# Design review: a nanobody against an AsnC/Lrp ligand-binding domain

The target is an archaeal transcription regulator AsnC/Lrp ligand binding domain-containing protein.

Target sequence: MRRGLDVFVGVVSDEKAPTAEVAARIMQVKGVERVYELTGNFDIMVQASSDSASALNGVIENIRACEGVVSSTTYLVLEAHENR

Starting nanobody, numbered sequentially along the chain: QVQLQESGGGLVQAGSSLRLACAATGSISGLAFMGWYRQAPGKQRGMVAIIFLLGRIEYADSVKGRFTISRDNAKNTVYLQMNSLKPEDTATYYCHAWPAELETRPGDPLDYWGQGTQVTVSS

A model of the two together, with the target as the first chain:
Amino acid sequence: MRRGLDVFVGVVSDEKAPTAEVAARIMQVKGVERVYELTGNFDIMVQASSDSASALNGVIENIRACEGVVSSTTYLVLEAHENR
Amino acid sequence: QVQLQESGGGLVQAGSSLRLACAATGSISGLAFMGWYRQAPGKQRGMVAIIFLLGRIEYADSVKGRFTISRDNAKNTVYLQMNSLKPEDTATYYCHAWPAELETRPGDPLDYWGQGTQVTVSS
């Protein structure tokens, strides 16, 4: 099935929760493709997709509902530029 | 934080045209997409048209060729030109906006909706 929309979701996690455990919970969400633990302002970056603009909120809601997620910031991919 | 204000609804005869406008105000850093949904009594709210920041447009099949969505990014305003209106287009039309960048906590809204504007098309 062709993906409709791609997003990246930056997550700030609870300091008292091991970041790897939060990441593992996020990995279970339908639509999540990759999860990265990061340095910097976010603890976790999520790469995800949805079938449509109307389904997008469901994916993001499920990510931010994971135990240990304090806040999330969503970036819609408008255009991808790829090497080779 | 973001307020959406619709205008341009009304009562018209079949075959007429209307132009809806929706202005976004408040604490906005940009909108990734804006669009129009509609809901007739007893039916679920359905997508009519969506316009994305870079200009990609999607329409519901039932309005293709009759409705045109456009966007003024400088004013954070979206327009819906509705031509050849039919009685089945009668509905409350809602403006919808999805911000380009929004930090949220669980429970915060992910998107924004207007209060709606009524379009009534008589035969």

All structures and binding changes described here are computed predictions, and none has been checked by measurement.

## CDR3 and CDR2 on the target's helix and strands

Step 1 is R56D/L102Q/L110I. Binder Leu110 packs against the target's helical Asn57, Ile60, Glu61 and Arg64, while Arg56 grazes target Gly4 and Leu5, and Leu102 grazes the Ser72–Thr74 strand. Predicted affinity increases greatly, and this design becomes the parent, the base for subsequent mutations. Ile110 and Gln102 keep their predecessors' partners, and Asp56 has no steady contact. Binder Glu101 gains a backbone hydrogen bond with target Thr74, while Thr104 loses a hydrogen bond to target Ser72. Ile110 may fit the helix better, but no mutation can be credited alone.

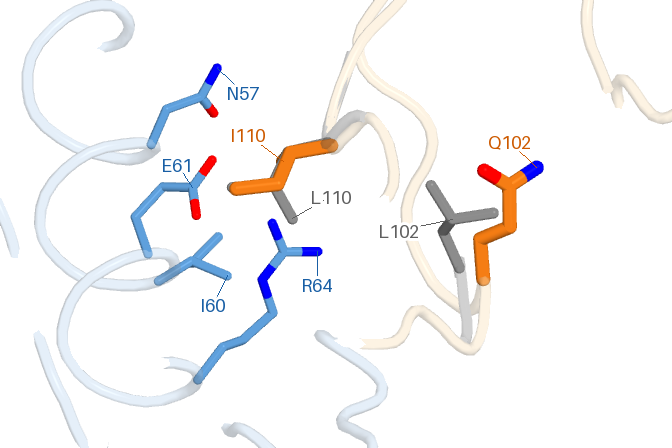
L110I and L102Q with target Asn57, Ile60, Glu61 and Arg64, showing old side chains in gray, new ones in orange and target residues in blue. Here and below, any dashes link polar atoms that lie close in one sampled model; the discussion ignores those that don't recur across predictions.

Step 2, F52V/L54F/D111E, alters Phe52 and Leu54 of CDR2, which rest on target Leu5 and Leu78 respectively, and Asp111 of CDR3, which hydrogen-bonds to target Asn57. It scores far below the parent and yields no reliable binding geometry. Shrinking the aromatic ring or lengthening the acid could each disturb the fit.

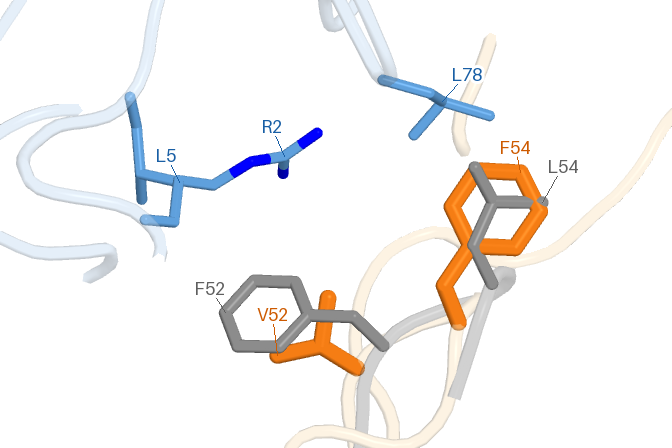
F52V and L54F with target Arg2, Leu5 and Leu78.

Step 3 makes I50F/Q102S/I110S. Binder Ile50 brushes target Ala53, Gln102 brushes the strand, and Ile110 covers the helix. The combination is computed to be strongly unfavorable. Ser110 hydrogen-bonds to target Arg64 but gives up the helix packing, and Phe50 stays marginal. Ser102 takes over the backbone bond to target Thr74 from Glu101, and binder Trp98 loses its hydrogen bond to target Asn57. Lost hydrophobic cover at 110 is a plausible cause.

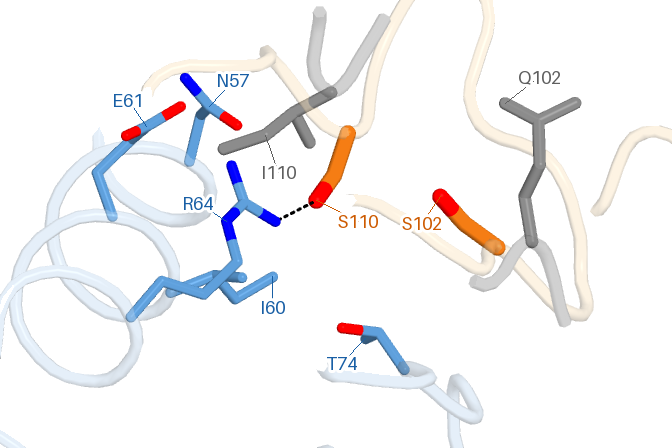
I110S and Q102S with target Asn57, Ile60, Glu61, Arg64 and Thr74.

In step 4, F52Y/A100Q/E103N, the outgoing Phe52 sits on target Leu5, Ala100 lies lightly against target Thr74 and Leu76, and Glu103 packs and hydrogen-bonds with target Ser71. The variant ranks far worse. Tyr52 still meets Leu5, and Gln100 only skims Thr74. Asn103 keeps the hydrogen bond without the packing, and Glu101 loses its backbone bond to Thr74, suggesting a looser fit along the strand.

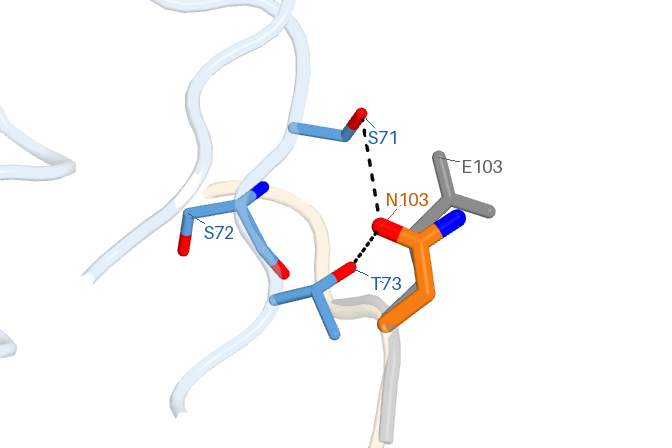
E103N with target Ser71, Ser72 and Thr73.

Step 5 introduces G30R/L54N/I57T/P106R. Binder Gly30 and Ile57 have no steady partners, Leu54 leans on target Leu78, and Pro106 on target Arg64. This design scores above the parent and replaces it. Arg106 packs on target Ala65, Asn54 still meets Leu78, and Arg30 and Thr57 stay out of steady contact. Position 54 appears to tolerate a polar residue, but the contacts do not reveal the source of the gain.

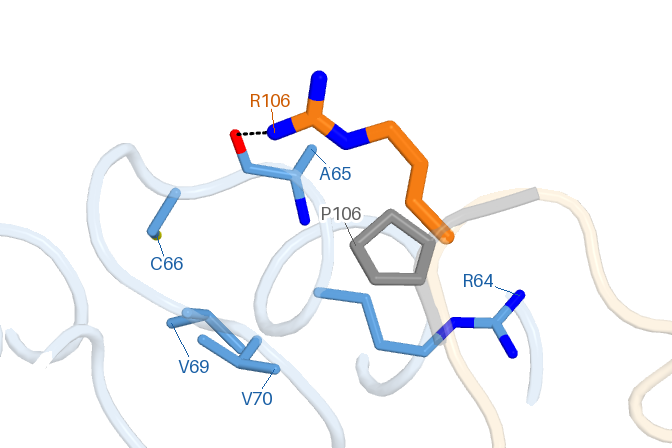
P106R with target Arg64, Ala65, Cys66, Val69 and Val70.

Step 6 is A32V/D56P/G107D/D111N. In the current parent, Ala32 packs on target Leu76, Asp56 forms a salt bridge with target Arg3, Gly107 skims target Arg64, and Asp111 bonds to target Asn57. Predicted affinity decreases sharply, and the model cannot place the binder with confidence. Proline cannot form the salt bridge, and replacing glycine may strain CDR3, though the other mutations could matter as much.

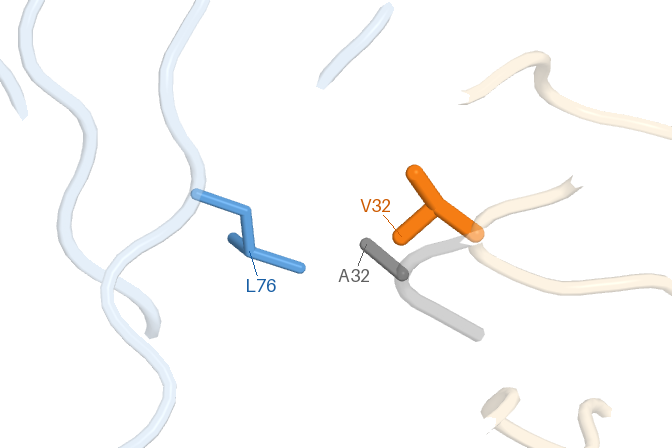
A32V with target Leu76.

Step 7, A100P/Q102L/I110L, restores two starting leucines and adds a proline. Binder Ala100 and Gln102 touch the target strand lightly, and Ile110 lies on the helix. The result ranks far worse. Leu110 meets the same helix residues, Leu102 remains marginal, and Pro100 has no steady contact. Proline may distort the loop, or the reversions may undo the gain of step 1.

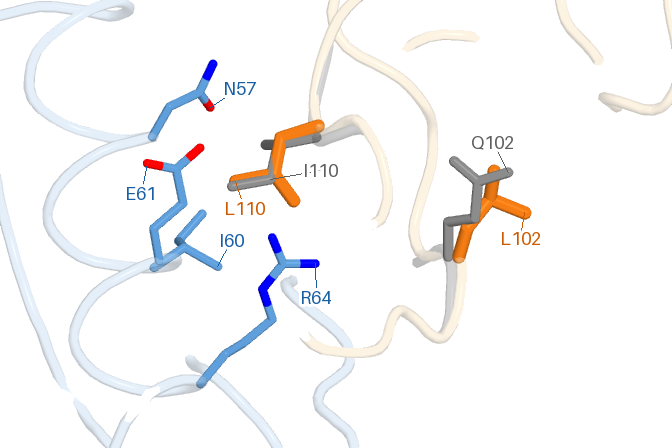
I110L and Q102L with target Asn57, Ile60, Glu61 and Arg64.

Step 8 applies D56R/E101A/Q102L/R106P. Binder Asp56 pairs with target Arg3, Glu101 packs on target Tyr75 and bonds through its backbone to Thr74, Gln102 grazes that strand, and Arg106 rests on target Ala65. The set is computed to be unfavorable. Ala101 preserves these contacts, Leu102 still grazes the strand, and Pro106 returns to Arg64. Arg56 has no steady partner, and binder Phe52 loses its packing on Arg3, so the charge reversal beside a target arginine is a reasonable suspect.

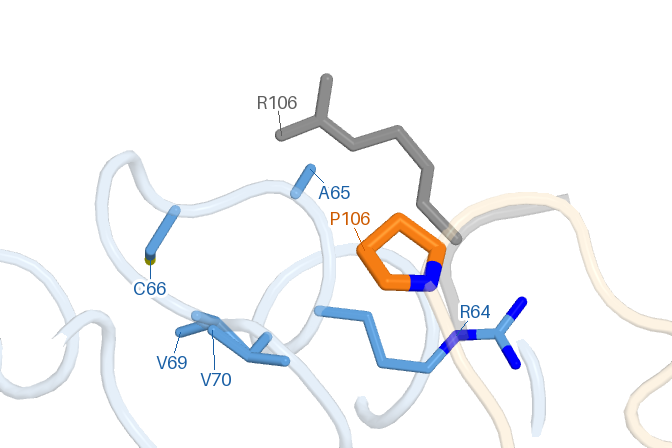
R106P with target Arg64, Ala65, Cys66, Val69 and Val70.

## CDR1 and the patch around target Leu5 and Leu76

Step 9 makes L31F alone, at a CDR1 residue with no steady target contact. Predicted affinity increases, giving a new parent. Phe31 has no steady contact either, but binder Phe33 now packs on target Leu5, and Glu58 hydrogen-bonds to the backbone of target Arg2. The gain comes even though binder Lys64 approaches the like-charged Arg2 and Glu101 loses its backbone bond to target Thr74. The effect is probably indirect, perhaps through the shape of CDR1.

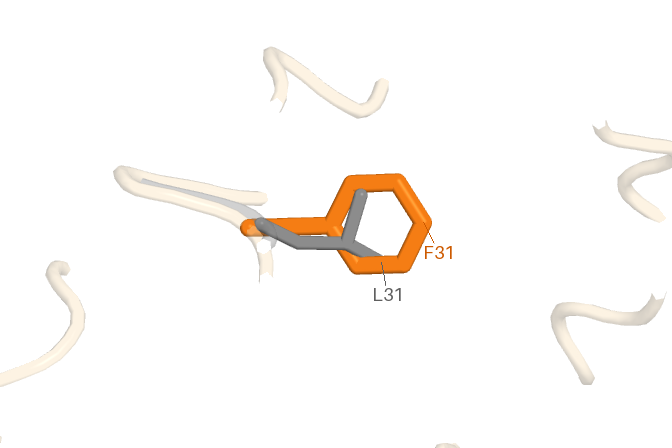
L31F, with no target residue near enough to be drawn.

Step 10 is F52I, replacing a ring that now contacts target Arg3, Leu5, Leu76 and Leu78. It scores below the parent. Ile52 only skims Leu78, while binder Phe33 loses its packing on Leu5 and Leu53 its packing on Leu78. Hydrophobicity alone seems insufficient here, and the broad ring probably helps seat its neighbors.

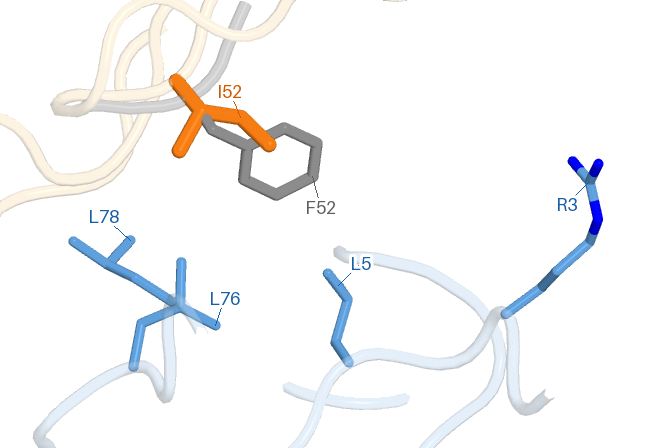
F52I with target Arg3, Leu5, Leu76 and Leu78.

Step 11, F52V/E101F/E103H/D111N, changes the same ring along with Glu101, Glu103 and Asp111, which meet target Tyr75, Ser71 and Asn57 respectively. It ranks far worse, with no dependable model of the complex. Val52 probably covers too little of the leucine patch, but removing three acids from CDR3 may also contribute.

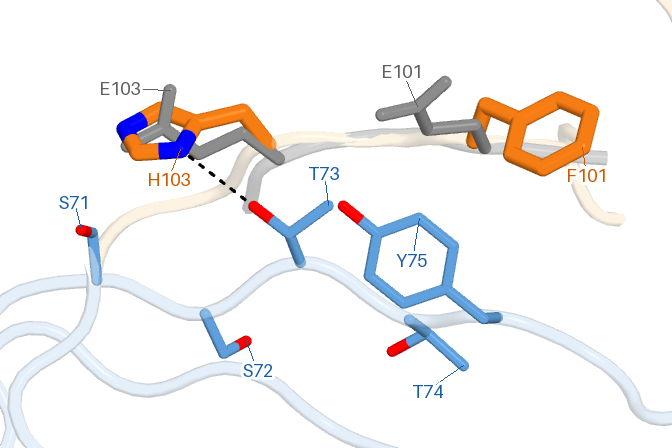
E103H and E101F with target Ser71, Ser72, Thr73, Thr74 and Tyr75.

## CDR3 around target Arg64

Step 12 is D108L, at a binder residue whose backbone hydrogen-bonds to target Arg64. Predicted affinity decreases steeply. Leu108 retains that bond, and Thr104 gains hydrogen bonding to target Ser72. Farther away, binder Phe33, Phe52 and Glu58 lose contacts with target Leu5, Leu78 and the Arg3 backbone, respectively. The aspartate may shape the loop or offset nearby positive charge, which its backbone contact would not reveal.

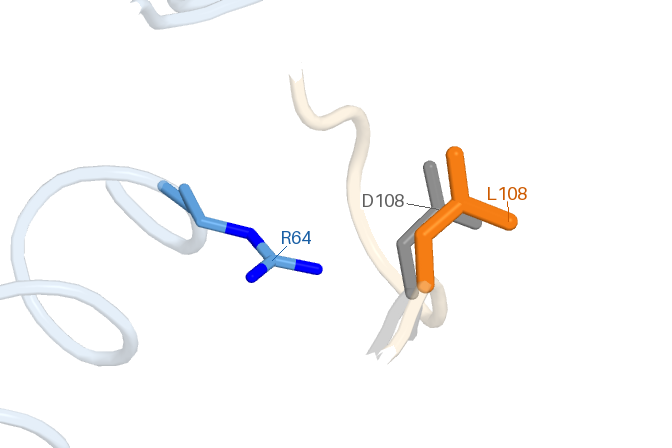
D108L with target Arg64.

In step 13, T104Q replaces a threonine that hydrogen-bonds to target Arg64 and pairs backbone to backbone with target Ser72. The mutation is computed to be unfavorable. Gln104 keeps both interactions, so the contacts leave the drop unexplained. A compact, branched side chain may hold the strand-like conformation better.

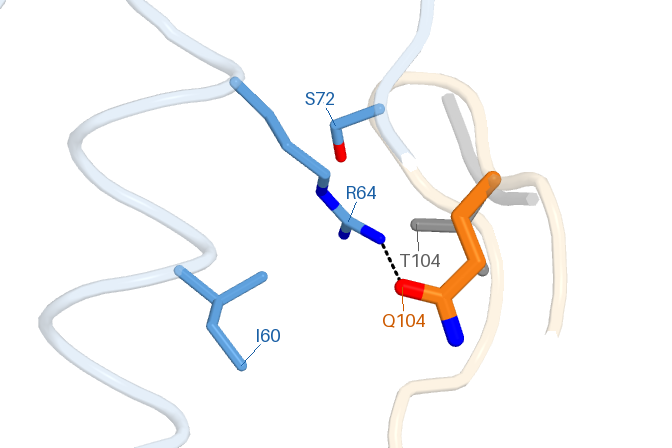
T104Q with target Ile60, Arg64 and Ser72.

Step 14 combines D56T/A100S/R105F. Binder Asp56 bridges to target Arg3 while lying near the like-charged Glu79, and Ala100 brushes target Thr74 and Tyr75. Arg105 packs on target Ser71 and bonds to Arg64 through its backbone. The design scores below the parent. Phe105 keeps those contacts and adds target Val70, Ser100 stays marginal, and Glu101 regains its backbone bond to Thr74. Thr56 has no steady contact, however, and Phe33 leaves target Leu5. Those losses may outweigh the additions.

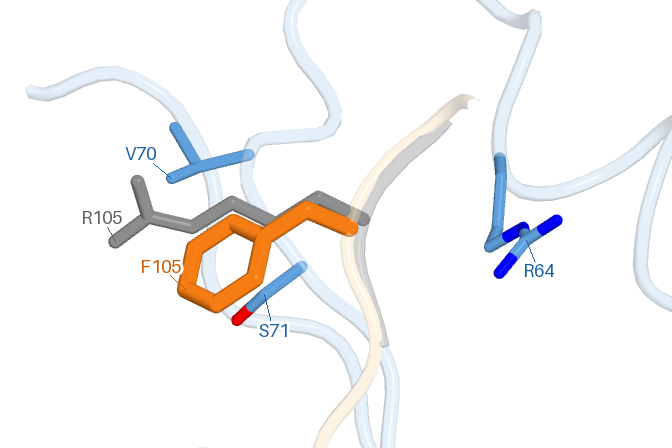
R105F with target Arg64, Val70 and Ser71.

Step 15 is F33N/I50L/D56Y/R106Y. Binder Phe33 packs on target Leu5, Ala53 and Leu76, Ile50 on Met1 and Arg106 on Ala65, while Asp56 pairs with Arg3. The variant ranks far worse. Tyr106 reaches both Arg64 and Ala65, but Asn33 only grazes Leu76, and Leu50 has no steady contact. Tyr56 trades the salt bridge for packing, and binder Glu58 loses its hold on target Arg2 and Arg3. The damage probably lies on the CDR1 and CDR2 side.

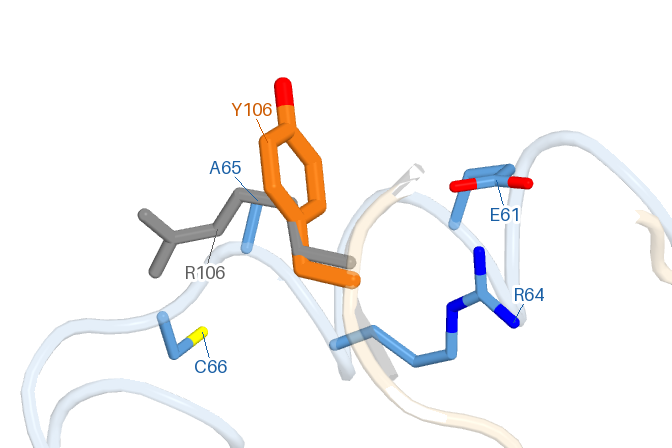
R106Y with target Glu61, Arg64, Ala65 and Cys66.

Step 16, R106N, changes only the arginine resting on target Ala65. Predicted affinity is essentially unchanged, and the parent is retained. Asn106 packs on target Arg64 and Ala65, so this position appears to need neither length nor positive charge.

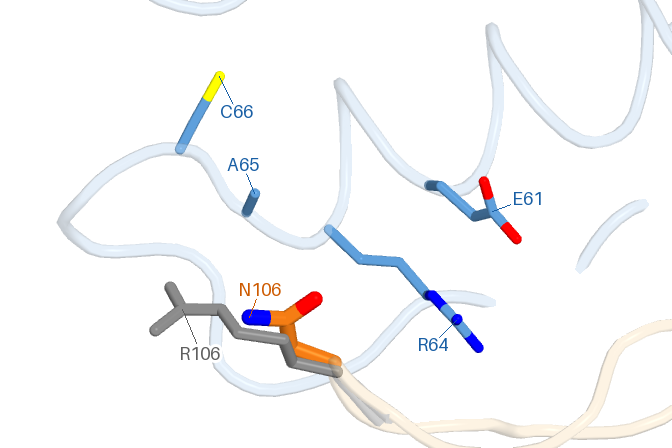
R106N with target Glu61, Arg64, Ala65 and Cys66.

## The assembled interface

The best design comes from step 9 and carries G30R/L31F/L54N/R56D/I57T/L102Q/P106R/L110I. It scores far above the starting nanobody, and its interface is predicted with confidence.

Final sequence: QVQLQESGGGLVQAGSSLRLACAATGSISRFAFMGWYRQAPGKQRGMVAIIFLNGDTEYADSVKGRFTISRDNAKNTVYLQMNSLKPEDTATYYCHAWPAEQETRRGDPIDYWGQGTQVTVSS

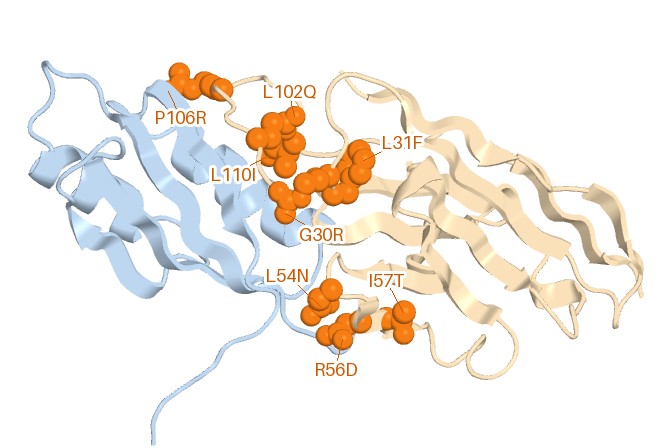
The whole final complex, with the target in pale blue, the binder in pale orange and the side chains that differ from the start as orange spheres.

The predictions favor aromatic cover for target Leu5, Leu76 and Leu78, supplied by binder Phe33 and Phe52, with Phe31 helping indirectly. On the target helix around Ile60, they favor hydrophobic Trp98 and Ile110, with Trp98 and Asp111 hydrogen-bonding to target Asn57. Binder Glu103, Thr104 and Asp108 suit the surface around target Ser71, Ser72 and Arg64, and acidic Asp56, Glu58 and framework Asp61 complement target Arg2 and Arg3. Binder position 106 accepts either arginine or asparagine.

Single mutations argue most clearly against a smaller aliphatic residue at 52, glutamine at 104 and leucine at 108. Combined mutations also caution against small polar residues at 33 or 110 and against changing Asp56, Ala100 or Asp111, although their individual predicted effects remain unresolved.